The target was a DUF4398 domain-containing protein, with the sequence: MPIPGLPEPSIRLALLALAAGLAACAGGNDPQKQLKTLQSWQASVSLTTDAVHRGWAPRRYGAQLRDRASAALNESRKAPPKAASPSALDELRRAERELAERIDTLGRAVAP

The starting binder was a nanobody (VHH), numbered sequentially rather than by an antibody scheme: EVQLVESGGGLVQAGGSLRLSCVASGITIRNRALAWYRQPPGNERDWVATIKGAILLYADSVKGRFTVSRDNAKNTLYLQMNSLEPEDTATYYCWDKEYDIWGQGTLVTVSS

Modelled complex:
């Protein structure tokens, strides 16, 4: 019977979008785009942590994802959005803190 | 009495495509965590892809070229391999996470 339609590609699409989002973060400072990039990383890191805990993916895959998420977080922190409102900046910093926490959790899941 | 039997391997030119099948018996593959691994000649077995429900996970080396899927009615796991490269030459195995059971493998040779 039919596979689940488009929902099953969400992990693959999220990972590909994160690669594109990483490049976008390096290039420009639209606060909404930067926030969406961080939120996509938050979701990917949490899913990867769960996959490693359940044994669905090897710890090496999780470690590679952690490293890429860390790089994306660092790029976001180095390039704050130009002309963002105070509330947009606060939302962005909160998303960065949340991503950092999730990266740390993934780091513990992939540790030997 | 759980068995996984791979088929569909063979010799293919670089840039070509193959679809591998893994027929399961003794288990129903619906909602199980199933994976493809490969062992290049003279190397260790390496993770390729995992399917669990709607979740699809891929090694970086095969993203965008390989697609894992299943047909619950046929109790069969598939690996569609496109844009094959000589580095994809390996024996391909399917694996059931819950029982830690491997198939016998099917050889894929990609020639330049």
């Amino acid at each position: 019977m039919p596979i689940p339609g488009l929902p099953e590609p969400s992990i693959r699409l999220a990972l590909l979008a994160l690669a594109a989002g990483l490049a976008a973060c390096a290039g420009g400072n639209d606060p909404q785009k930067q926030l969406k990039t961080l939120q996509s990383w938050q979701a990917s890191v949490s899913l990867t942590t769960d996959a490693v805990h359940r044994g669905w993916a090897p710890r090496r895959y999780g470690a590679q994802l952690r490293d890429r998420a860390s790089a994306a977080l660092n790029e976001s922190r180095k390039a704050p959005p130009k002309a963002a409102s105070p509330s947009a900046l606060d939302e962005l910093r909160r998303a960065e803190r949340e991503l950092a926490e999730r990266i740390d959790t993934l780091g513990r899941a992939v540790a030997p | 009495e759980v068995q996984l039997v791979e088929s569909g391997g063979g010799l293919v030119q670089a840039g070509g495509s193959l679809r591998l099948s893994c027929v399961a018996s003794g288990i129903t593959i619906r909602n199980r965590a199933l994976a493809w691994y490969r062992q290049p000649p003279g190397n260790e077995r390496d993770w390729v892809a995992t399917i669990k429900g709607a979740i699809l996970l891929y090694a970086d080396s095969v993203k965008g070229r390989f697609t894992v899927s299943r047909d619950n009615a046929k109790n069969t796991l598939y690996l569609q391999m496109n844009s094959l490269e000589p580095e994809d030459t390996a024996t391909y195995y399917c694996w059931d996470k819950e029982y830690d059971i491997w198939g016998q493998g099917t050889l894929v040779t990609v020639s330049s």

All structures and binding effects described here were predicted by computation, and none was measured.

Applied to the starting design, the substitutions L34M, A54S, L56T and L57I were predicted to disfavor binding strongly. In the binder's CDR2, L56 had rested against target E8 and L57 against target W56, while A54 only grazed E8; L34 in CDR1 had no persistent contact. The candidate could not be placed reliably on the target, so the loss could not be traced to any particular contact, and the starting design remained the current lead.

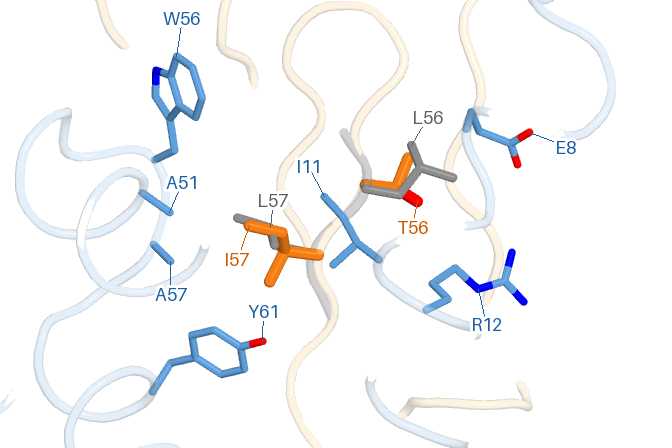
Binder substitutions L57I and L56T near target E8, W56 and Y61, with old side chains in gray, new ones in orange and target residues in blue. These views use one predicted model apiece and draw its polar contacts as dashes; the text goes by what most predictions agree on, which may be fewer bonds.

A candidate carrying L56H, L57I, Y58Q and K97T was set against the current lead, and its computed binding was far inferior. Besides the same CDR2 leucines, it replaced Y58, which brushed target Y61, and K97 in CDR3, which lay against target G55. No dependable binding mode emerged. The shared changes at binder positions 56 and 57 suggested a sensitive stretch, although neither had been tested alone.

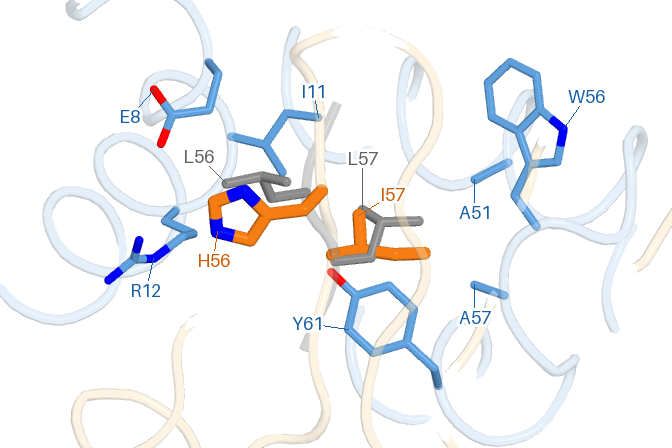
Binder substitutions L57I and L56H, shown with target E8, I11, W56 and Y61.

The candidate with R32H, A54S, L57W and Y58V was expected to bind much more strongly than the current lead. Whereas binder L57 had touched only target W56, the new tryptophan lay against L47, A51, W56 and Y61 and formed a hydrogen bond with T48. Binder H32 and S54 made no lasting contact, and V58 merely brushed target Y61, as the tyrosine had. The binder shifted, drawing its I55 away from target W56. The indole, with its broad nonpolar face and hydrogen-bond donor, seemed the likeliest source of the gain, though it was not isolated. All four substitutions were carried forward.

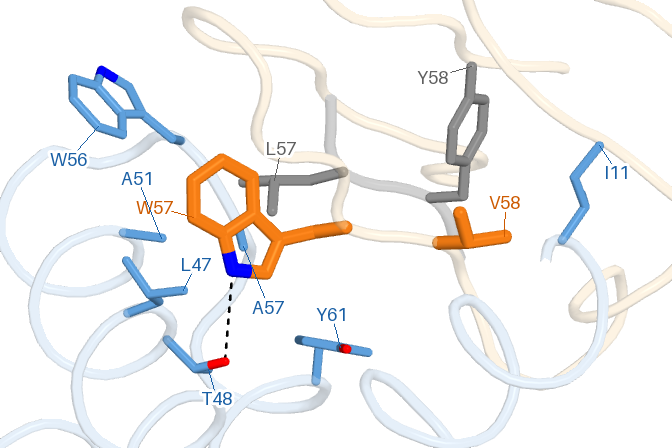
Binder substitutions L57W and Y58V among target L47, T48, A51, W56 and Y61.

For this binder, T50I, I55Q, W57F and K97N together were predicted to hinder binding severely. Binder T50 had hydrogen-bonded to the backbone of target W56, I55 had settled against target L47, and K97 had met target G55 and W56. The side chains of isoleucine and phenylalanine could not supply the hydrogen bonds of binder T50 and W57, which may have mattered, but no trustworthy complex was obtained to show it. The candidate was discarded.

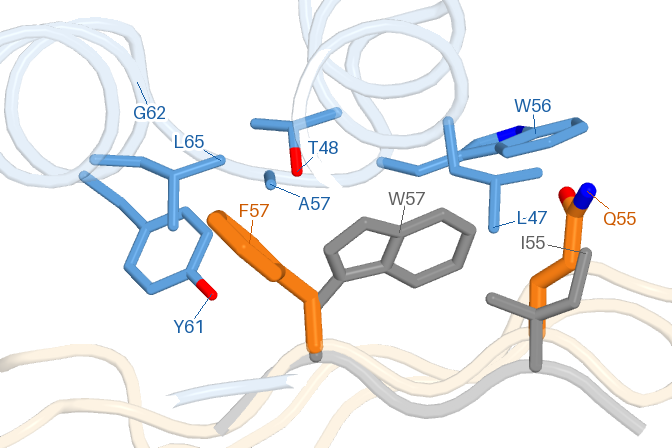
Binder substitutions W57F and I55Q beside target L47, T48, W56 and Y61.

Introduced into the current lead, T50S and I55E disfavored binding in the prediction. The binder adopted a different orientation, in which S50 still touched target W56 but no longer bonded to its backbone. Binder E55 exchanged the nonpolar contact with target L47 for a salt bridge to R54, while also approaching the like-charged target D50. The new ion pair apparently did not compensate for what was lost, and neither substitution was kept.

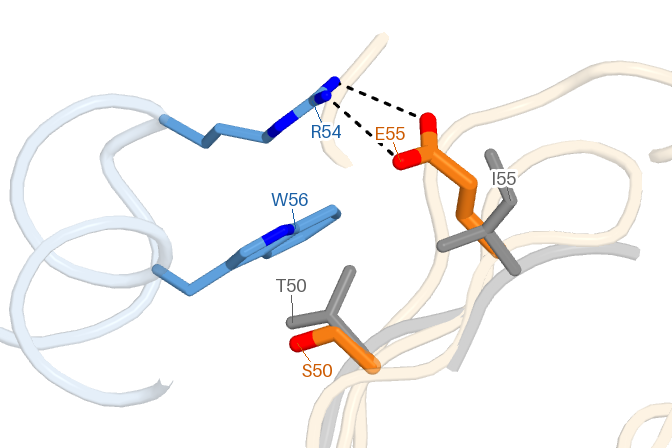
Binder substitutions I55E and T50S with target R54 and W56.

When the candidate bearing I55V and W95Q was compared with the current lead, its predicted binding was superior. The smaller valine preserved the nonpolar contact with target L47. In CDR3, W95 had only skimmed target G55, and Q95 had no regular partner. As the binder shifted, its K97 went from simply resting on target G55 to hydrogen-bonding with that residue's backbone. The benefit may therefore have been indirect, and it could not be assigned to either substitution. Both entered the current lead.

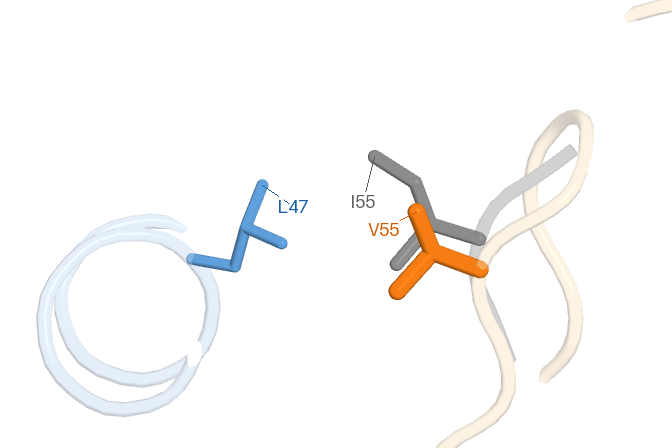
Binder substitution I55V next to target L47.

With T50N, K52R, V55Y and W57P, the binder was expected to bind far less strongly. These substitutions altered much of the contact surface of CDR2: T50 and K52 had lain against target W56, V55 against target L47, and W57 against both. Proline would remove the indole and constrain the backbone, a plausible source of harm, but the candidate had no well-defined placement from which to judge. The current lead was retained.

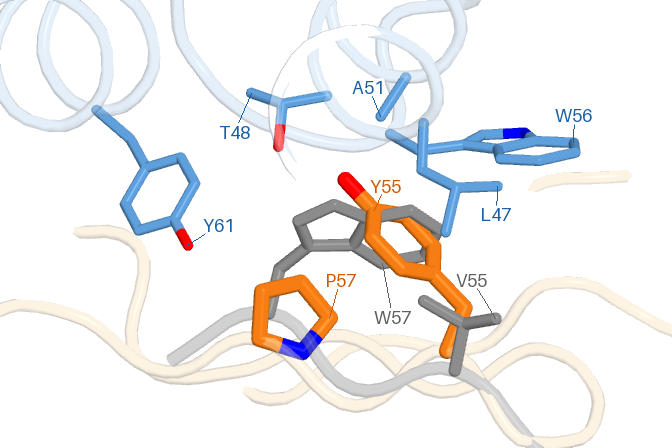
Binder substitutions V55Y and W57P near target L47, T48, A51, W56 and Y61.

The combination of T50S, V55I, K97R and E98D was predicted to hinder binding greatly. Each change was chemically conservative, yet no credible complex resulted. In the current lead, T50 and K97 hydrogen-bonded to the backbones of target W56 and G55 respectively, V55 met target L47, and E98 lightly touched target W56. Recognition of this target loop may have depended on exact side-chain length and shape as well as chemical class. The substitutions were dropped.

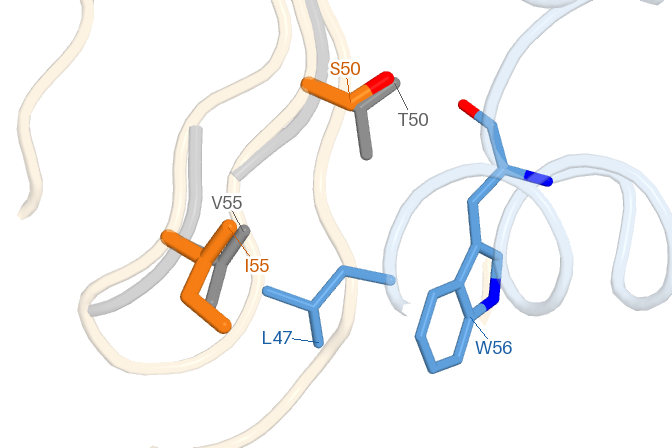
Binder substitutions V55I and T50S alongside target L47 and W56.

Applied to the current lead, R30E, W57L, V58Y and Q95W heavily disfavored modelled binding. Binder L57 reached only target W56, giving up L47, A51, Y61 and the hydrogen bond to T48. Binder Y58 and W95 made only glancing contacts, and position 30 made no stable one before or after. In the shifted complex, binder K97 also lost its hydrogen bond to target G55, though it still lay against that residue. A new contact between binder V55 and target W56 evidently did not offset these losses, and the candidate was set aside.

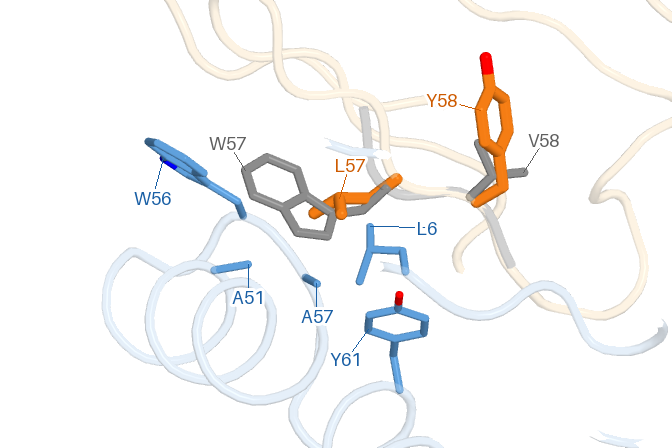
Binder substitutions W57L and V58Y with target A51, W56, A57 and Y61.

Set against the current lead, a candidate with R30S, L34M, W57L and E98D showed far inferior computed binding. Of the binder residues replaced, only W57 had engaged the target substantially, since E98 just reached target W56 and the CDR1 residues had no consistent contact. Loss of the tryptophan was thus the simplest explanation, although the candidate's position on the target was too uncertain to confirm it. Nothing was carried forward.

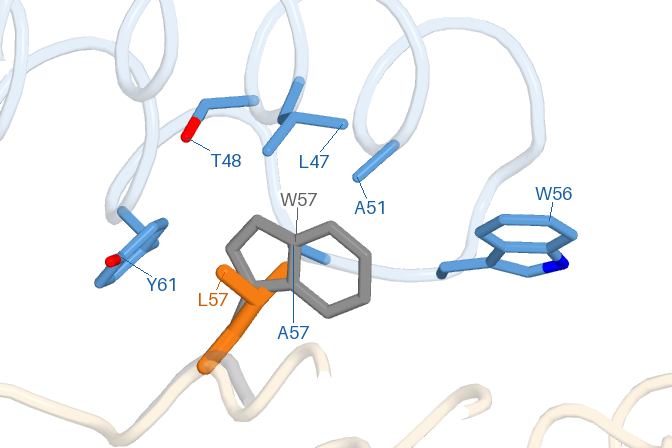
Binder substitution W57L amid target L47, T48, A51, W56 and Y61.

A candidate with only W57L and V58Y was expected to bind much less strongly than the current lead. After a shift of the binder, L57 touched target W56 and Y61 but not L47 or A51, and it could not hydrogen-bond to T48. Binder position 58 remained at the margin of target Y61 with either side chain. The contacts therefore pointed to leucine being too small for the surface that the indole had covered, although a cost from the tyrosine was not excluded. The current lead stood.

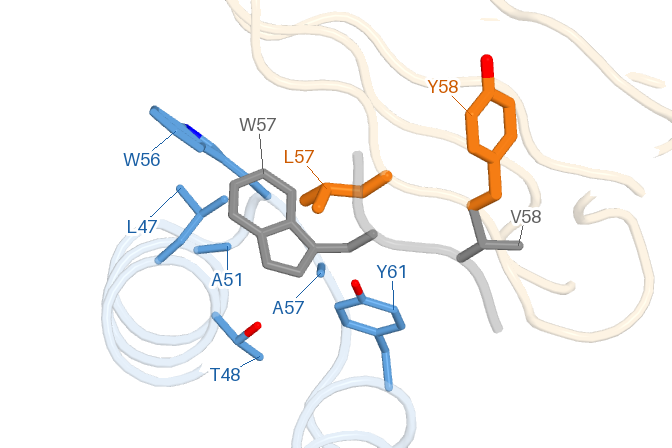
Binder substitutions W57L and V58Y beside target L47, T48, A51, W56 and Y61.

For this binder, T50I, W57Y, V58P and K97Q were predicted to be a major hindrance to binding. They replaced the side chains that had hydrogen-bonded to target W56, T48 and G55, and they put a proline into CDR2. No reliable arrangement of the complex was found, and the candidate was rejected. An aromatic ring at binder position 57 was not sufficient in this setting, but the effect of tyrosine alone remained unknown.

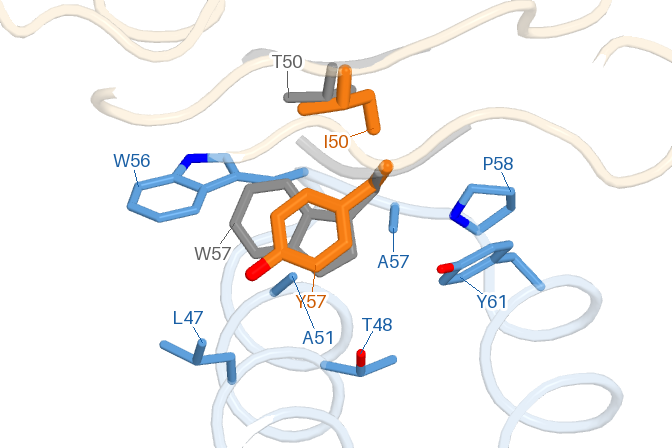
Binder substitutions W57Y and T50I near target T48, W56, P58 and Y61.

Made in the current lead, K52D, V58Y, K97L and E98P sharply disfavored predicted binding. Binder K52 and K97 had both lain against target W56, with K97 also bonded to the backbone of target G55, whereas V58 and E98 had been peripheral. The long, positively charged side chain of lysine generally suits an aromatic neighbor, and aspartate and leucine may have been poor replacements. Without a convincing model of the complex this remained an inference, and the changes were not adopted.

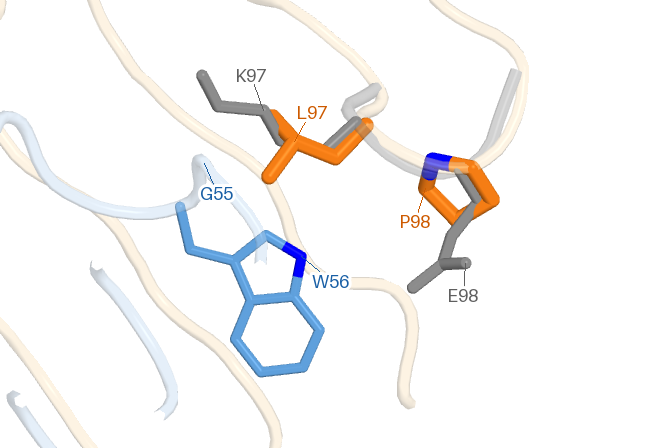
Binder substitutions K97L and E98P with target G55 and W56.

The candidate combining V55I, W57L, V58Y and D100N was weighed against the current lead, and its modelled binding was far inferior. Binder I55 maintained the contact with target L47, and position 100 had no steady partner in either form. Binder L57 again held target W56 and Y61 while losing L47, T48 and A51, which was probably the main cost. The binder shifted and its K97 gained packing against target G55, but the current lead was unchanged.

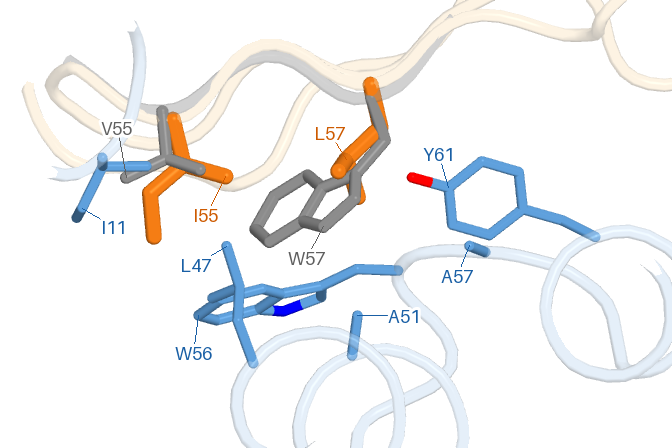
Binder substitutions W57L and V55I among target I11, L47, A51, W56 and Y61.

The K52M and K97F candidate was expected to bind far more weakly. Both binder lysines that had contacted target W56 became nonpolar, and no secure placement on the target was found even though binder W57 and T50 were intact. At least one of the lysines therefore appeared important, and hydrophobic bulk seemed unable to stand in for its charge, flexibility or hydrogen bonding. Both lysines stayed in the current lead.

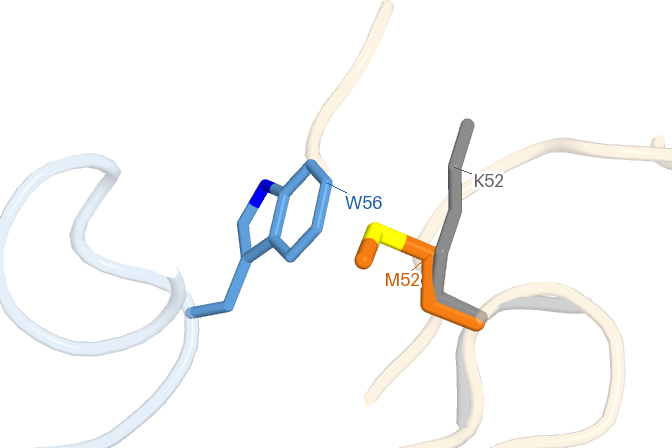
Binder substitution K52M next to target W56.

Together, A33V, T50R, V58P and K97F were predicted to hinder binding severely. Binder A33 in CDR1, T50 and K97 had all been in contact with target W56, while V58 only grazed target Y61. Bulkier residues might have crowded the target tryptophan and disrupted the hydrogen bonds to its loop, but the modelled complex was too uncertain to establish this. The candidate was not taken further.

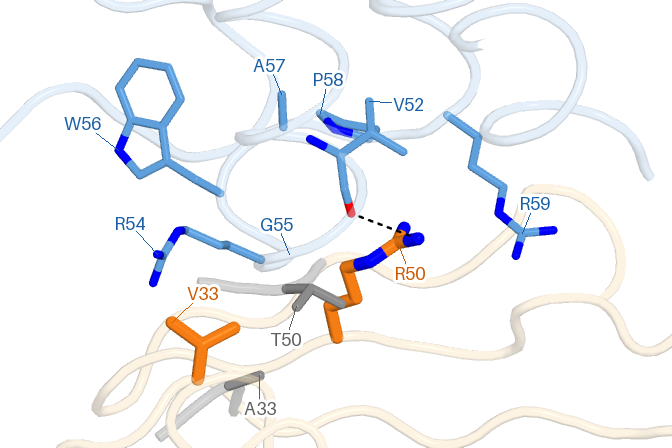
Binder substitutions T50R and A33V near target R54, G55, W56 and A57.

Applied to the current lead, T28P, V55I, W57L and V58Y were computed to disfavor binding by a wide margin. Binder L57 retained only target W56, Y58 stayed at the edge of target Y61, and position 28 made no sustained contact. As the binder shifted, I55 reached target W56 as well as L47, and K97 gained packing against target G55. These additions seemingly could not replace the contacts of the indole, and the current lead was kept.

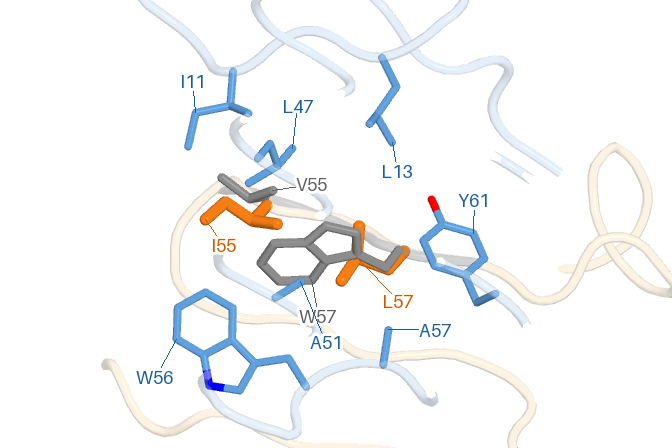
Binder substitutions W57L and V55I, shown with target L47, A51, W56 and Y61.

A candidate carrying T28A, L34M, L56P and Y99T was set against the current lead, and its predicted binding was superior. Binder L56 had by then no persistent target contact, whereas P56 lay against target L15 in the shifted complex. Positions 28, 34 and 99 had no stable contact before or after. Proline may have helped through this nonpolar contact or by stiffening CDR2 beside W57, although indirect effects of the other substitutions could not be excluded. All four were carried forward.

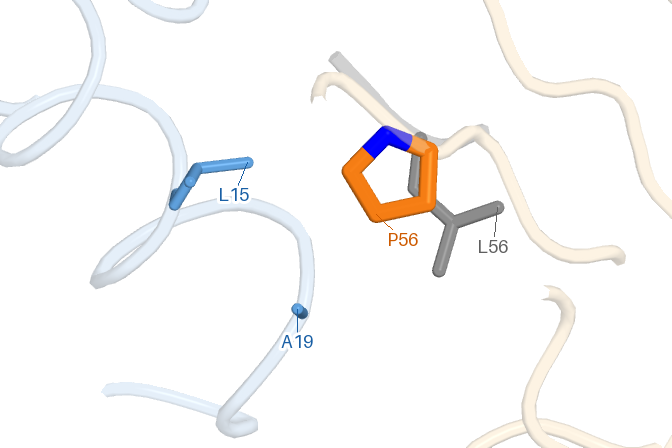
Binder substitution L56P with target L15 and A19.

This last candidate was the best design overall, with a confidently modelled interface and far better predicted binding than the starting nanobody. Its sequence was: EVQLVESGGGLVQAGGSLRLSCVASGIAIRNHAMAWYRQPPGNERDWVATIKGSVPWVADSVKGRFTVSRDNAKNTLYLQMNSLEPEDTATYYCQDKETDIWGQGTLVTVSS

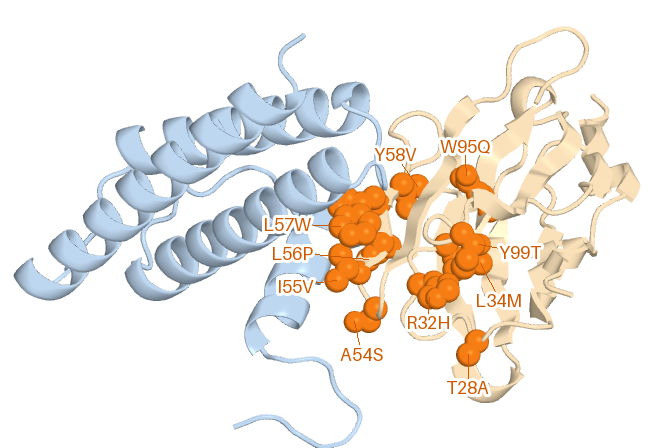
The whole final complex, with the target in pale blue, the binder in pale orange and side chains that differ from the start as orange spheres.

Taken together, the predictions favored a binder that surrounded target W56 and covered the neighboring helical surface. Tryptophan was the preferred side chain at binder position 57, where it finally contacted target L47, A51, W56, A57 and Y61 and hydrogen-bonded to T48. Around target W56, the favored binder residues were a small alanine at 33, threonine at 50 and lysines at 52 and 97, with T50 and K97 bonding to the backbone of the target loop. Compact nonpolar residues suited the adjacent positions, with binder V55 against target I11 and L47 and binder P56 against target L15.

The framework also contributed, although it was never varied. Binder W47 lay against target A57, P58 and Y61, and binder D46 and D60 formed salt bridges with target R60 and R68 respectively, while binder K63 remained close to the like-charged R68. The predictions argued against a smaller residue at binder position 57, a polar or charged one at 55, and replacement of T50 or the two lysines, even by similar residues. Because every candidate combined substitutions, these preferences were inferred from recurring outcomes and modelled contacts.